Client: The target is the T9SS type A sorting domain-containing protein from Porphyromonas gulae, possibly just one domain of it: MDVTAVESGTGTSIRYEDGHLVWDEPVFSRVLLYDMQGRCVFRAETVGMNAVDLKSSLPAGIYLYRADDASGSRYSGKVNISQ

The starting antibody Fv, numbered sequentially along each chain, is: VH: QVQLQQSDAELVKPGASVKISCKASGYDFTFYRMHWVKQKPEQGLEWIGYIFALRGTTKYNEKFKGKATLTADKSSSTAYMQLNSLTSEDSAVYFCKMNYALYWGQGTTLTVSS VL: DIVMTQSQKFMSTSLGNRVSVTCKASQNVRNLLAWFQQKPGQSPKTLIYSATTRNSGVPDRFTGSGSGTDFTLTINNVQSEDLAEYFCQQGFSSPKTFGGGTKLEIK

A model of the two together, with the target as the first chain:
Amino acid sequence: MDVTAVESGTGTSIRYEDGHLVWDEPVFSRVLLYDMQGRCVFRAETVGMNAVDLKSSLPAGIYLYRADDASGSRYSGKVNISQ
Amino acid sequence: QVQLQQSDAELVKPGASVKISCKASGYDFTFYRMHWVKQKPEQGLEWIGYIFALRGTTKYNEKFKGKATLTADKSSSTAYMQLNSLTSEDSAVYFCKMNYALYWGQGTTLTVSS
Amino acid sequence: DIVMTQSQKFMSTSLGNRVSVTCKASQNVRNLLAWFQQKPGQSPKTLIYSATTRNSGVPDRFTGSGSGTDFTLTINNVQSEDLAEYFCQQGFSSPKTFGGGTKLEIK
Repeated sequence: MDVTAVESGTGTSIRYEDGHLVWDEPVFSRVLLYDMQGRCVFRAETVGMNAVDLKSSLPAGIYLYRADDASGSRYSGKVNISQ
Repeated sequence: QVQLQQSDAELVKPGASVKISCKASGYDFTFYRMHWVKQKPEQGLEWIGYIFALRGTTKYNEKFKGKATLTADKSSSTAYMQLNSLTSEDSAVYFCKMNYALYWGQGTTLTVSS
Repeated sequence: DIVMTQSQKFMSTSLGNRVSVTCKASQNVRNLLAWFQQKPGQSPKTLIYSATTRNSGVPDRFTGSGSGTDFTLTINNVQSEDLAEYFCQQGFSSPKTFGGGTKLEIK
């Protein structure tokens, strides 16, 4: 309850867990990952979801995510994909 | 097409327990929270809680802690709600719902009668 | 707990008119707001999610607007089948609370 309300972008950071991207509140309609060269390496439609399976074998490392909500607001951050 | 098929109506005595099922189809069950809602004719809608089957995590409305227990079976795409120590106040229609907002099950009527 | 207030319990209108059902949250719920329609004896049906997005199969005469704390469901060109109760629910903070409902009558 209280923890999800403390951040700018509040309760909406995307995390990596065991082959999935996971987030607390189901706010995103679309999630993308970019490598450090700016290439889009993952894209999913995510309406109503709290997780998505990466399925693809992405090399371990730092990736940038972009997530859009239904109103067109954009969220971004970093995820560290581990093996 | 998304479908949430709930188990049949129950008529039970006070003090008993019941387990209501909600079988999901038409989407990937593990990537959405499954919510549960109670509706009484004169008291409106109350959120009971959710289960996130992918992680096995739950969140409960404090009002229903100890009353309701939420579980899920990923292999059958089925969510369950067990209600314990039933009283007449538990008589209601109970719904499962995909996400907080997307699709509703058909409802399961629970009648607790002495 | 976030209190969701639907200030009008009953509304009356005529066929073809436009009506607006309001819902106010006691705290910012961003766009995590849904509108449901419930006809007597039936389960609720989702009309709008994410404050403004129509669910699949919902006629375009239903529109949602607002964000944050003030939300509106607008029904244009009201039809006889719109006789129902309308509820809002916030999905931002647990417990995921509902509004008290607004019954729409058609005269």

Consultant: All structures and binding outcomes here are predictions, with no affinity measurements behind them.

Client: What happens with heavy-chain p.Tyr32Met + p.Arg33Phe + p.Leu102Phe?

Consultant: Tyr32 rests against target Gly48 and Met49, and Leu102 grazes target Val47 and Gly48. Arg33 forms a salt bridge with target Glu25, hydrogen-bonds to the Asp24 backbone and contacts Asn50. Predicted binding is weaker, so the starting design remains the reference. The variant cannot be placed reliably. Phenylalanine cannot reproduce arginine's polar bonds, though any of the changes may contribute.

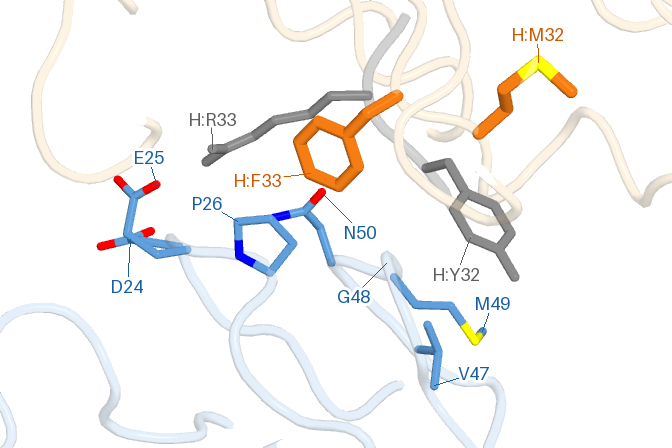
Heavy-chain p.Arg33Phe + p.Tyr32Met laid onto the earlier pose near target Asp24, Glu25 and Met49, with old side chains gray, new ones orange and target residues blue. Here and below, any dashes link polar atoms that lie close in one sampled model; only those that persist from model to model count as bonds in the text.

Client: And heavy-chain p.Asn99Val with light-chain p.Tyr49Ile?

Consultant: Asn99 hydrogen-bonds to the backbone of target Gly48, while Tyr49 lies against target Val47. The modelled interaction gets much weaker, and no dependable pose emerges. Valine has no side-chain hydrogen-bonding group and isoleucine has less reach than tyrosine, so both holds on this loop may suffer.

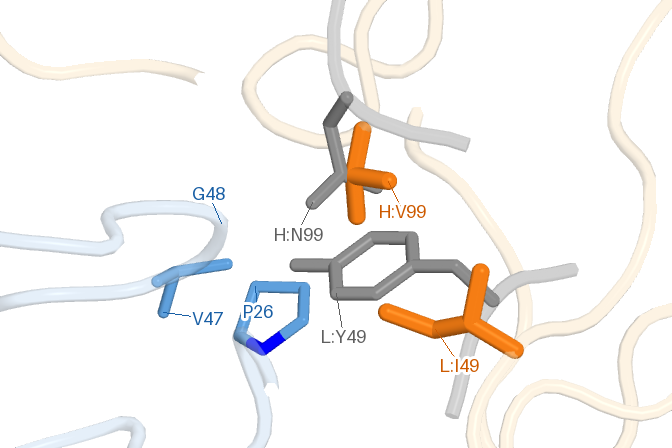
Heavy-chain p.Asn99Val and light-chain p.Tyr49Ile beside target Val47 and Gly48.

Client: How about heavy-chain p.Tyr32Gln with light-chain p.Ser93Val?

Consultant: Tyr32 covers target Gly48 and Met49; Ser93 has no consistent partner. The pair is expected to reduce affinity greatly, and the binding geometry is uncertain. I suspect that flexible, polar glutamine is a poor substitute for a broad ring against this loop.

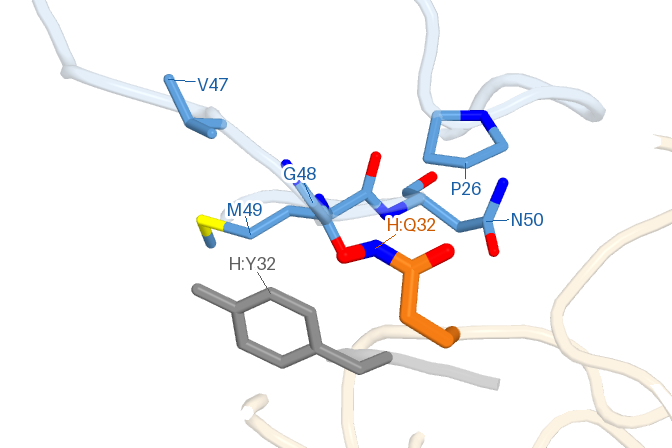
Heavy-chain p.Tyr32Gln near target Gly48 and Met49.

Client: What about light-chain p.Arg30Val + p.Phe92Asn?

Consultant: Arg30 leans on and hydrogen-bonds to target Tyr75, and Phe92 brushes target Thr10 and Glu25. Predicted binding is essentially unchanged. Val30 loses touch with the target and Asn92 only skims Glu25, suggesting that the Tyr75 contact is dispensable.

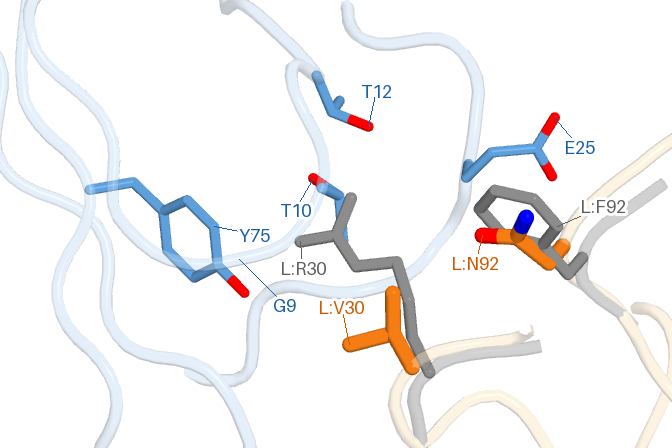
Light-chain p.Arg30Val + p.Phe92Asn with target Thr10, Glu25 and Tyr75.

Client: Suppose heavy-chain p.Phe31Gln joins light-chain p.Leu32Trp + p.Lys96Asn?

Consultant: Phe31 contacts target His20, Met49, Ala51 and Asp53, and pairs backbone to backbone with Asn50. Leu32 meets target Val27, and Lys96 forms a salt bridge with target Glu25. This set is predicted to diminish binding. Gln31 extends the backbone pairing to Ala51 and Trp32 reaches Glu25 as well as Val27, but Asn96 loses the salt bridge. That lost charge pairing may outweigh the gains.

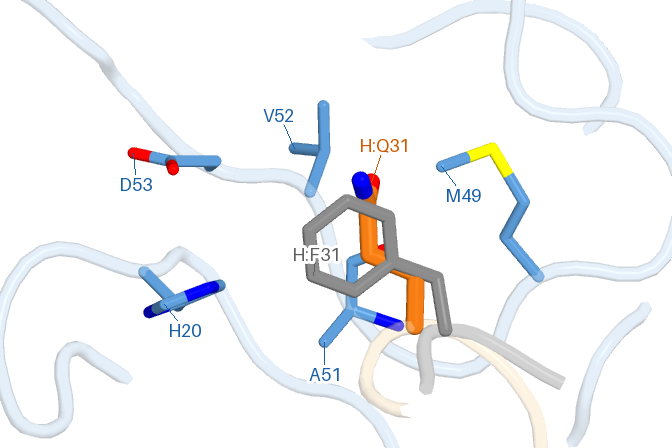
Heavy-chain p.Phe31Gln among target Met49, Ala51 and Val52.

Client: What of heavy-chain p.Lys59Arg with light-chain p.Arg30His?

Consultant: Lys59 has no regular contact, while Arg30 bonds to target Tyr75. The modelled interaction stays about level. Arg59 finds no partner and His30 merely grazes target Thr10, so Tyr75 again looks optional.

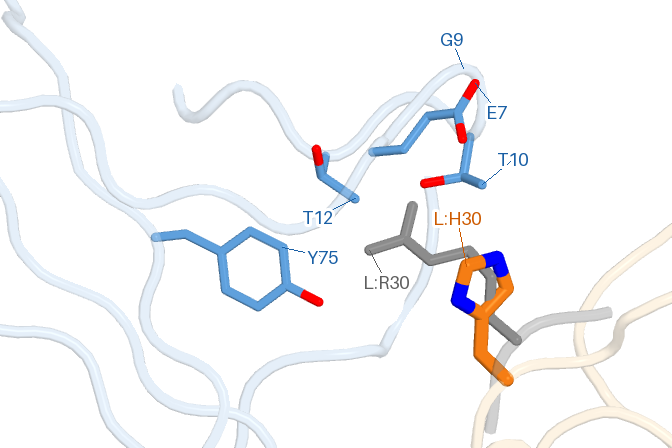
Light-chain p.Arg30His near target Thr10 and Tyr75.

Client: And heavy-chain p.Phe31Tyr + p.Asn99Leu + p.Leu102Asn?

Consultant: Phe31 sits among target His20, Met49, Ala51 and Asp53. Asn99 bonds to the target's Gly48 backbone, and Leu102 lightly touches Val47 and Gly48. Predicted binding is weaker, with no trustworthy pose. Leucine cannot make Asn99's hydrogen bond, which is one plausible cause.

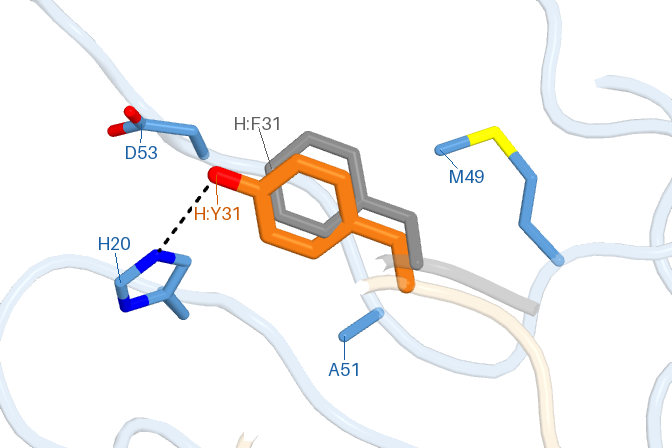
Heavy-chain p.Phe31Tyr with target His20, Met49, Ala51 and Asp53.

Client: How does heavy-chain p.Arg33Gln with light-chain p.Leu32Arg fare?

Consultant: Arg33 engages the target's Glu25 charge, Asp24 backbone and Asn50; Leu32 rests on target Val27. The modelled interaction gets stronger, and this variant becomes the reference. Gln33 gives up the salt bridge but keeps the Asp24 bond and adds one from its backbone to Asn50. Arg32 still meets Val27, and heavy-chain Asn99 and Tyr100 now reach target Pro26. The shorter glutamine may let the loops sit closer, although the changes share the credit.

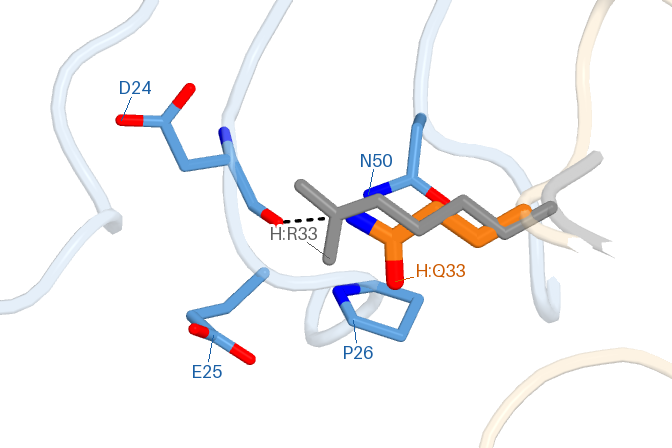
Heavy-chain p.Arg33Gln amid target Asp24, Glu25, Pro26 and Asn50.

Client: What about heavy-chain p.Asn99Ile with light-chain p.Arg32Pro?

Consultant: Asn99 touches target Pro26 and bonds to the Gly48 backbone, while Arg32 lies along target Val27. Predicted binding is far weaker. Ile99 disengages, Pro32 scarcely reaches Val27, and heavy-chain Gln33 loses its bond to target Asn50. Removing the amide probably hurts, and proline may also distort the light-chain loop.

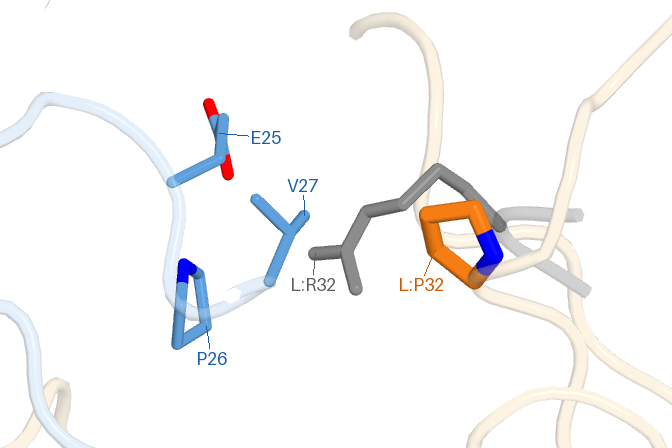
Light-chain p.Arg32Pro beside target Pro26 and Val27.

Client: And heavy-chain p.Thr30Ile + p.Phe31Leu with light-chain p.Phe92Tyr?

Consultant: Thr30 has no stable partner, and Phe92 skims target Glu25. Phe31 spans target His20, Met49, Ala51 and Asp53, with a backbone bond to Asn50. The combination is expected to enhance affinity and is carried forward as the reference. Leu31 nestles against Met49, Ala51 and Val52, pairing its backbone with both Asn50 and Ala51. Heavy-chain Asn99 also gains a bond to Asn50. Ile30 and Tyr92 make no lasting contact, so a closer fit of leucine is a likely, though unisolated, explanation.

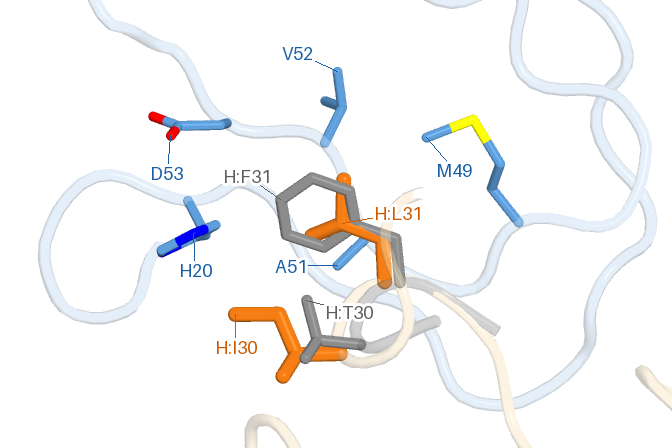
Heavy-chain p.Phe31Leu + p.Thr30Ile near target Met49, Ala51 and Val52.

Client: What comes of heavy-chain p.Tyr32Phe + p.Arg55Lys with light-chain p.Tyr92Ser?

Consultant: Tyr32 covers target Gly48 and Met49. Arg55 forms salt bridges with target Glu17 and Asp24, close to the like-charged Arg15, and Tyr92 has no partner. Predicted binding hardly moves. Phe32 keeps the ring contacts, suggesting the hydroxyl is unnecessary, and Lys55 retains the Glu17 bridge but not the Asp24 one. Ser92 brushes target Glu25, whose salt bridge passes from light-chain Lys96 to light-chain Arg32.

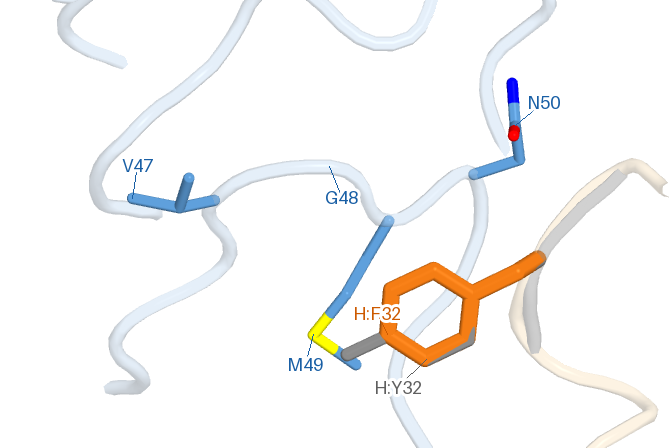
Heavy-chain p.Tyr32Phe against target Gly48 and Met49.

Client: How about heavy-chain p.Tyr100Ala with light-chain p.Thr53Asn?

Consultant: Tyr100 only grazes target Pro26, as Thr53 does target Ala70. Expected affinity is about the same. Both replacements keep those faint contacts, and light-chain Arg32 gains a salt bridge to target Glu25. The tyrosine ring seems to contribute little here.

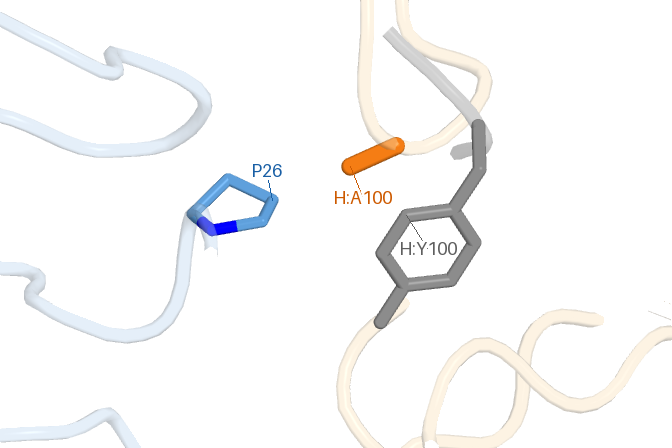
Heavy-chain p.Tyr100Ala beside target Pro26.

Client: And heavy-chain p.Tyr32His + p.Leu54Ile + p.Tyr100Arg?

Consultant: Tyr32 lies over target Gly48 and Met49, Leu54 meets target His20, and Tyr100 skims target Pro26. These changes are predicted to diminish binding sharply. Ile54 keeps His20, while His32 and Arg100 hydrogen-bond to the Gly48 and Pro26 backbones, respectively. However, heavy-chain Asn99 loses its bond to Gly48. The new polar groups may displace a more valuable interaction.

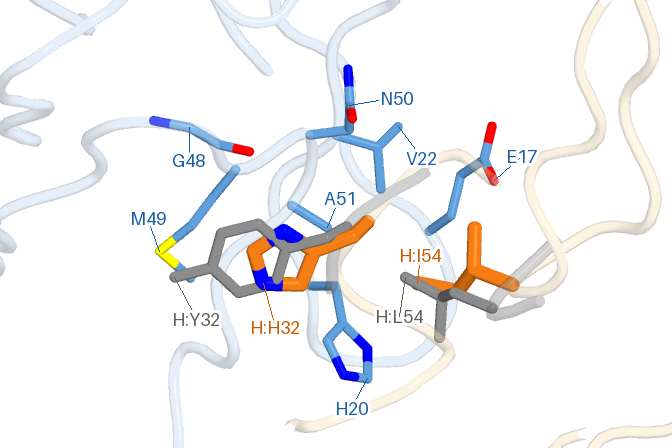
Heavy-chain p.Tyr32His + p.Leu54Ile with target His20, Gly48 and Met49.

Client: What about heavy-chain p.Leu54Tyr + p.Leu102Ile with light-chain p.Arg30Leu?

Consultant: Leu54 contacts target His20 and Leu102 contacts target Gly48; in this reference, Arg30 has no consistent partner. The modelled interaction gets weaker. Tyr54 spreads across target Glu17, His20 and Val22 and bonds to the Glu17 backbone, but the pose shifts and Ile102 leaves Gly48. Leu30 remains unengaged. The larger ring may gain its contacts at the expense of the fit elsewhere.

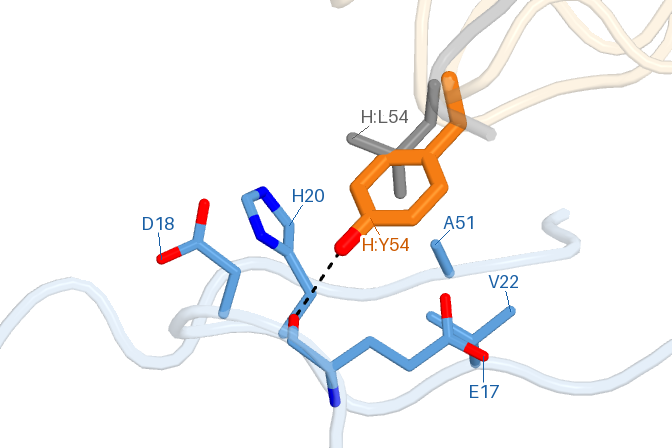
Heavy-chain p.Leu54Tyr among target Glu17, His20 and Val22.

Client: And heavy-chain p.Phe52Ile with light-chain p.Thr53Glu?

Consultant: Phe52 presses against target Asn50 and Ala51, while Thr53 brushes target Ala70. A large reduction in affinity is expected. Ile52 reaches only Asn50, Glu53 has no partner, and heavy-chain Asn99 loses its Asn50 bond. The ring may hold Asn50 in position, though adding negative charge near an acidic target could also hurt.

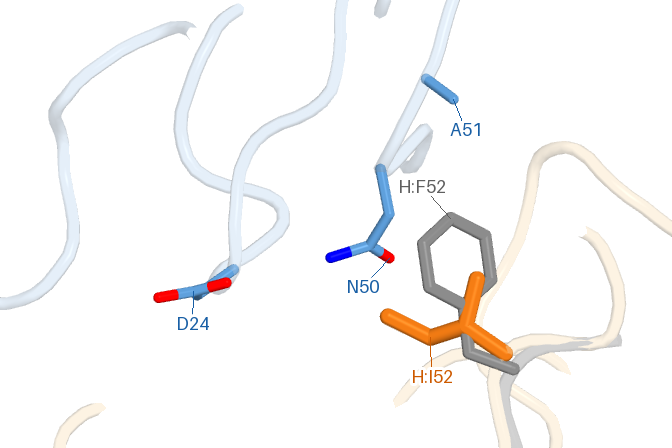
Heavy-chain p.Phe52Ile near target Asn50 and Ala51.

Client: What does heavy-chain p.Leu54Arg with light-chain p.Tyr92Phe do?

Consultant: Leu54 rests on target His20, and Tyr92 makes no regular contact. Predicted binding is much weaker. Arg54 forms a salt bridge and a backbone-directed hydrogen bond with target Glu17, bonds to His20 and touches Val22, while Phe92 grazes target Thr10. The new contacts do not explain the decline. Heavy-chain Asn99 does lose its bond to target Asn50, so the long arginine may disturb the central fit.

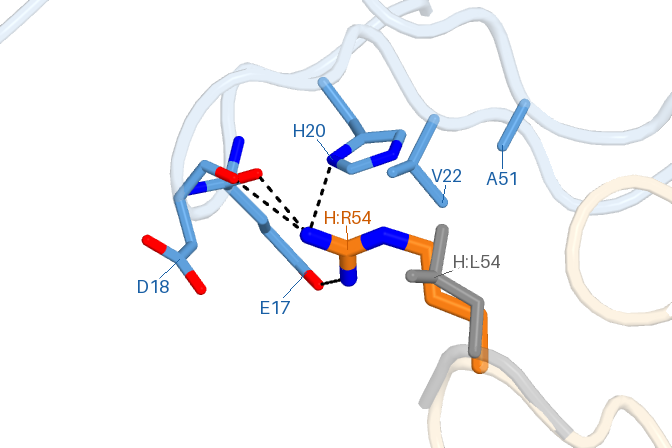
Heavy-chain p.Leu54Arg with target Glu17, His20 and Val22.

Client: How about heavy-chain p.Leu31Gln + p.Asn99Leu?

Consultant: Leu31 contacts target Met49, Ala51 and Val52 and pairs with the Asn50 and Ala51 backbone. Asn99 touches target Pro26 and bonds to Gly48 and Asn50. The pair is predicted to diminish binding. Gln31 preserves the backbone pairing but loses Val52, and Leu99 keeps only Pro26. Losing the asparagine's hydrogen bonds is probably the larger cost.

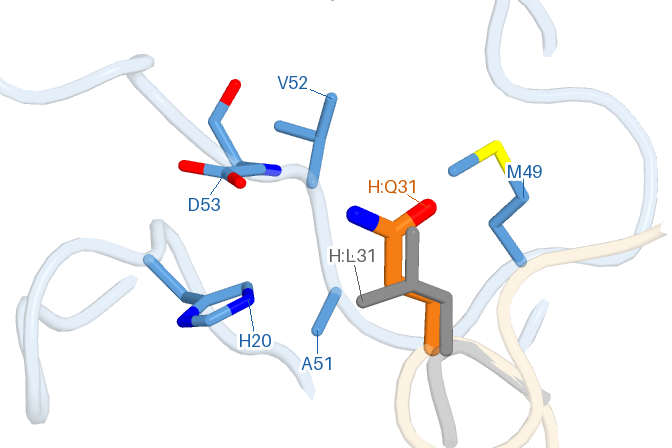
Heavy-chain p.Leu31Gln beside target Met49, Ala51 and Val52.

Client: And heavy-chain p.Tyr100Leu with light-chain p.Ser94Asn?

Consultant: Tyr100 lightly touches target Pro26, and Ser94 has no lasting partner. This is predicted to boost binding, making the variant the reference. Leu100 settles against target Gly48, while Asn94 stays unengaged. Leucine may add close nonpolar contact without competing for heavy-chain Asn99's hydrogen bonds, although its effect is not isolated.

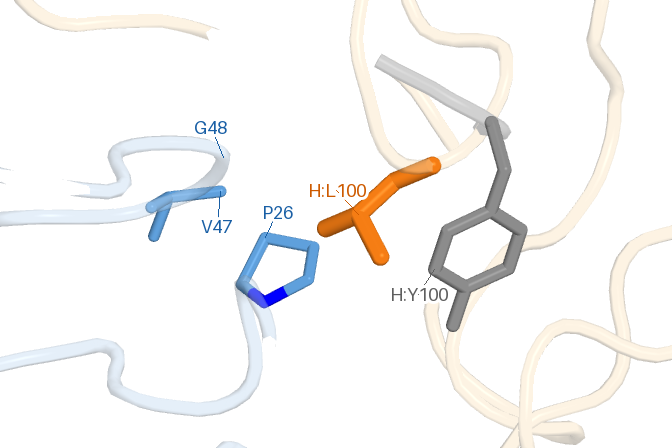
Heavy-chain p.Tyr100Leu near target Pro26, Val47 and Gly48.

Client: Which design is best overall?

Consultant: That last one, with a confidently modelled interface and far stronger predicted binding than the start. It carries heavy-chain p.Thr30Ile + p.Phe31Leu + p.Arg33Gln + p.Tyr100Leu and light-chain p.Leu32Arg + p.Phe92Tyr + p.Ser94Asn.

Its sequence is: VH: QVQLQQSDAELVKPGASVKISCKASGYDFILYQMHWVKQKPEQGLEWIGYIFALRGTTKYNEKFKGKATLTADKSSSTAYMQLNSLTSEDSAVYFCKMNLALYWGQGTTLTVSS VL: DIVMTQSQKFMSTSLGNRVSVTCKASQNVRNRLAWFQQKPGQSPKTLIYSATTRNSGVPDRFTGSGSGTDFTLTINNVQSEDLAEYFCQQGYSNPKTFGGGTKLEIK

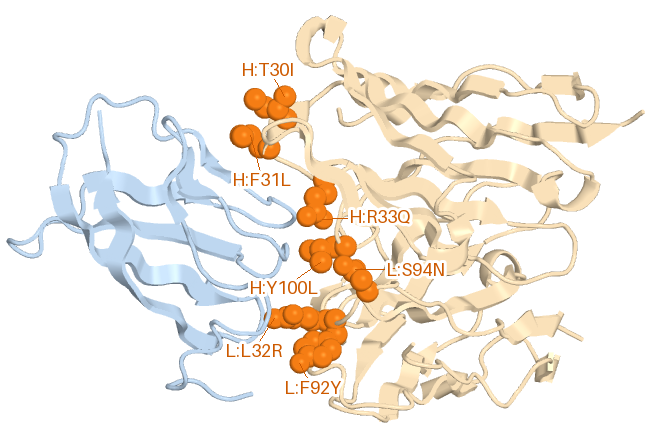
The whole final complex, with the target pale blue, the binder pale orange and side chains that differ from the start as orange spheres.

Client: So what does this target want from a binder?

Consultant: The predictions favor a close fit along target Val47 to Ala51, secured by hydrogen bonds, many of them to the backbone. On the heavy chain, that means leucine at 31, tyrosine or phenylalanine at 32, glutamine at 33, a phenylalanine ring at 52, asparagine at 99 and leucine at 100. Around this core, they favor heavy-chain Leu54 against target His20, a positive heavy-chain residue 55 facing Glu17, light-chain Tyr49 against Val47, and a positive light-chain partner for Glu25. Light-chain positions 30 and 92 appear tolerant.

Most of these preferences are inferred from combined changes. With that caveat, the predictions argue against hydrophobic replacements for heavy-chain Asn99, larger residues at heavy-chain 54, proline at light-chain 32, and extra polar contacts that cost the existing bonds to target Gly48 and Asn50.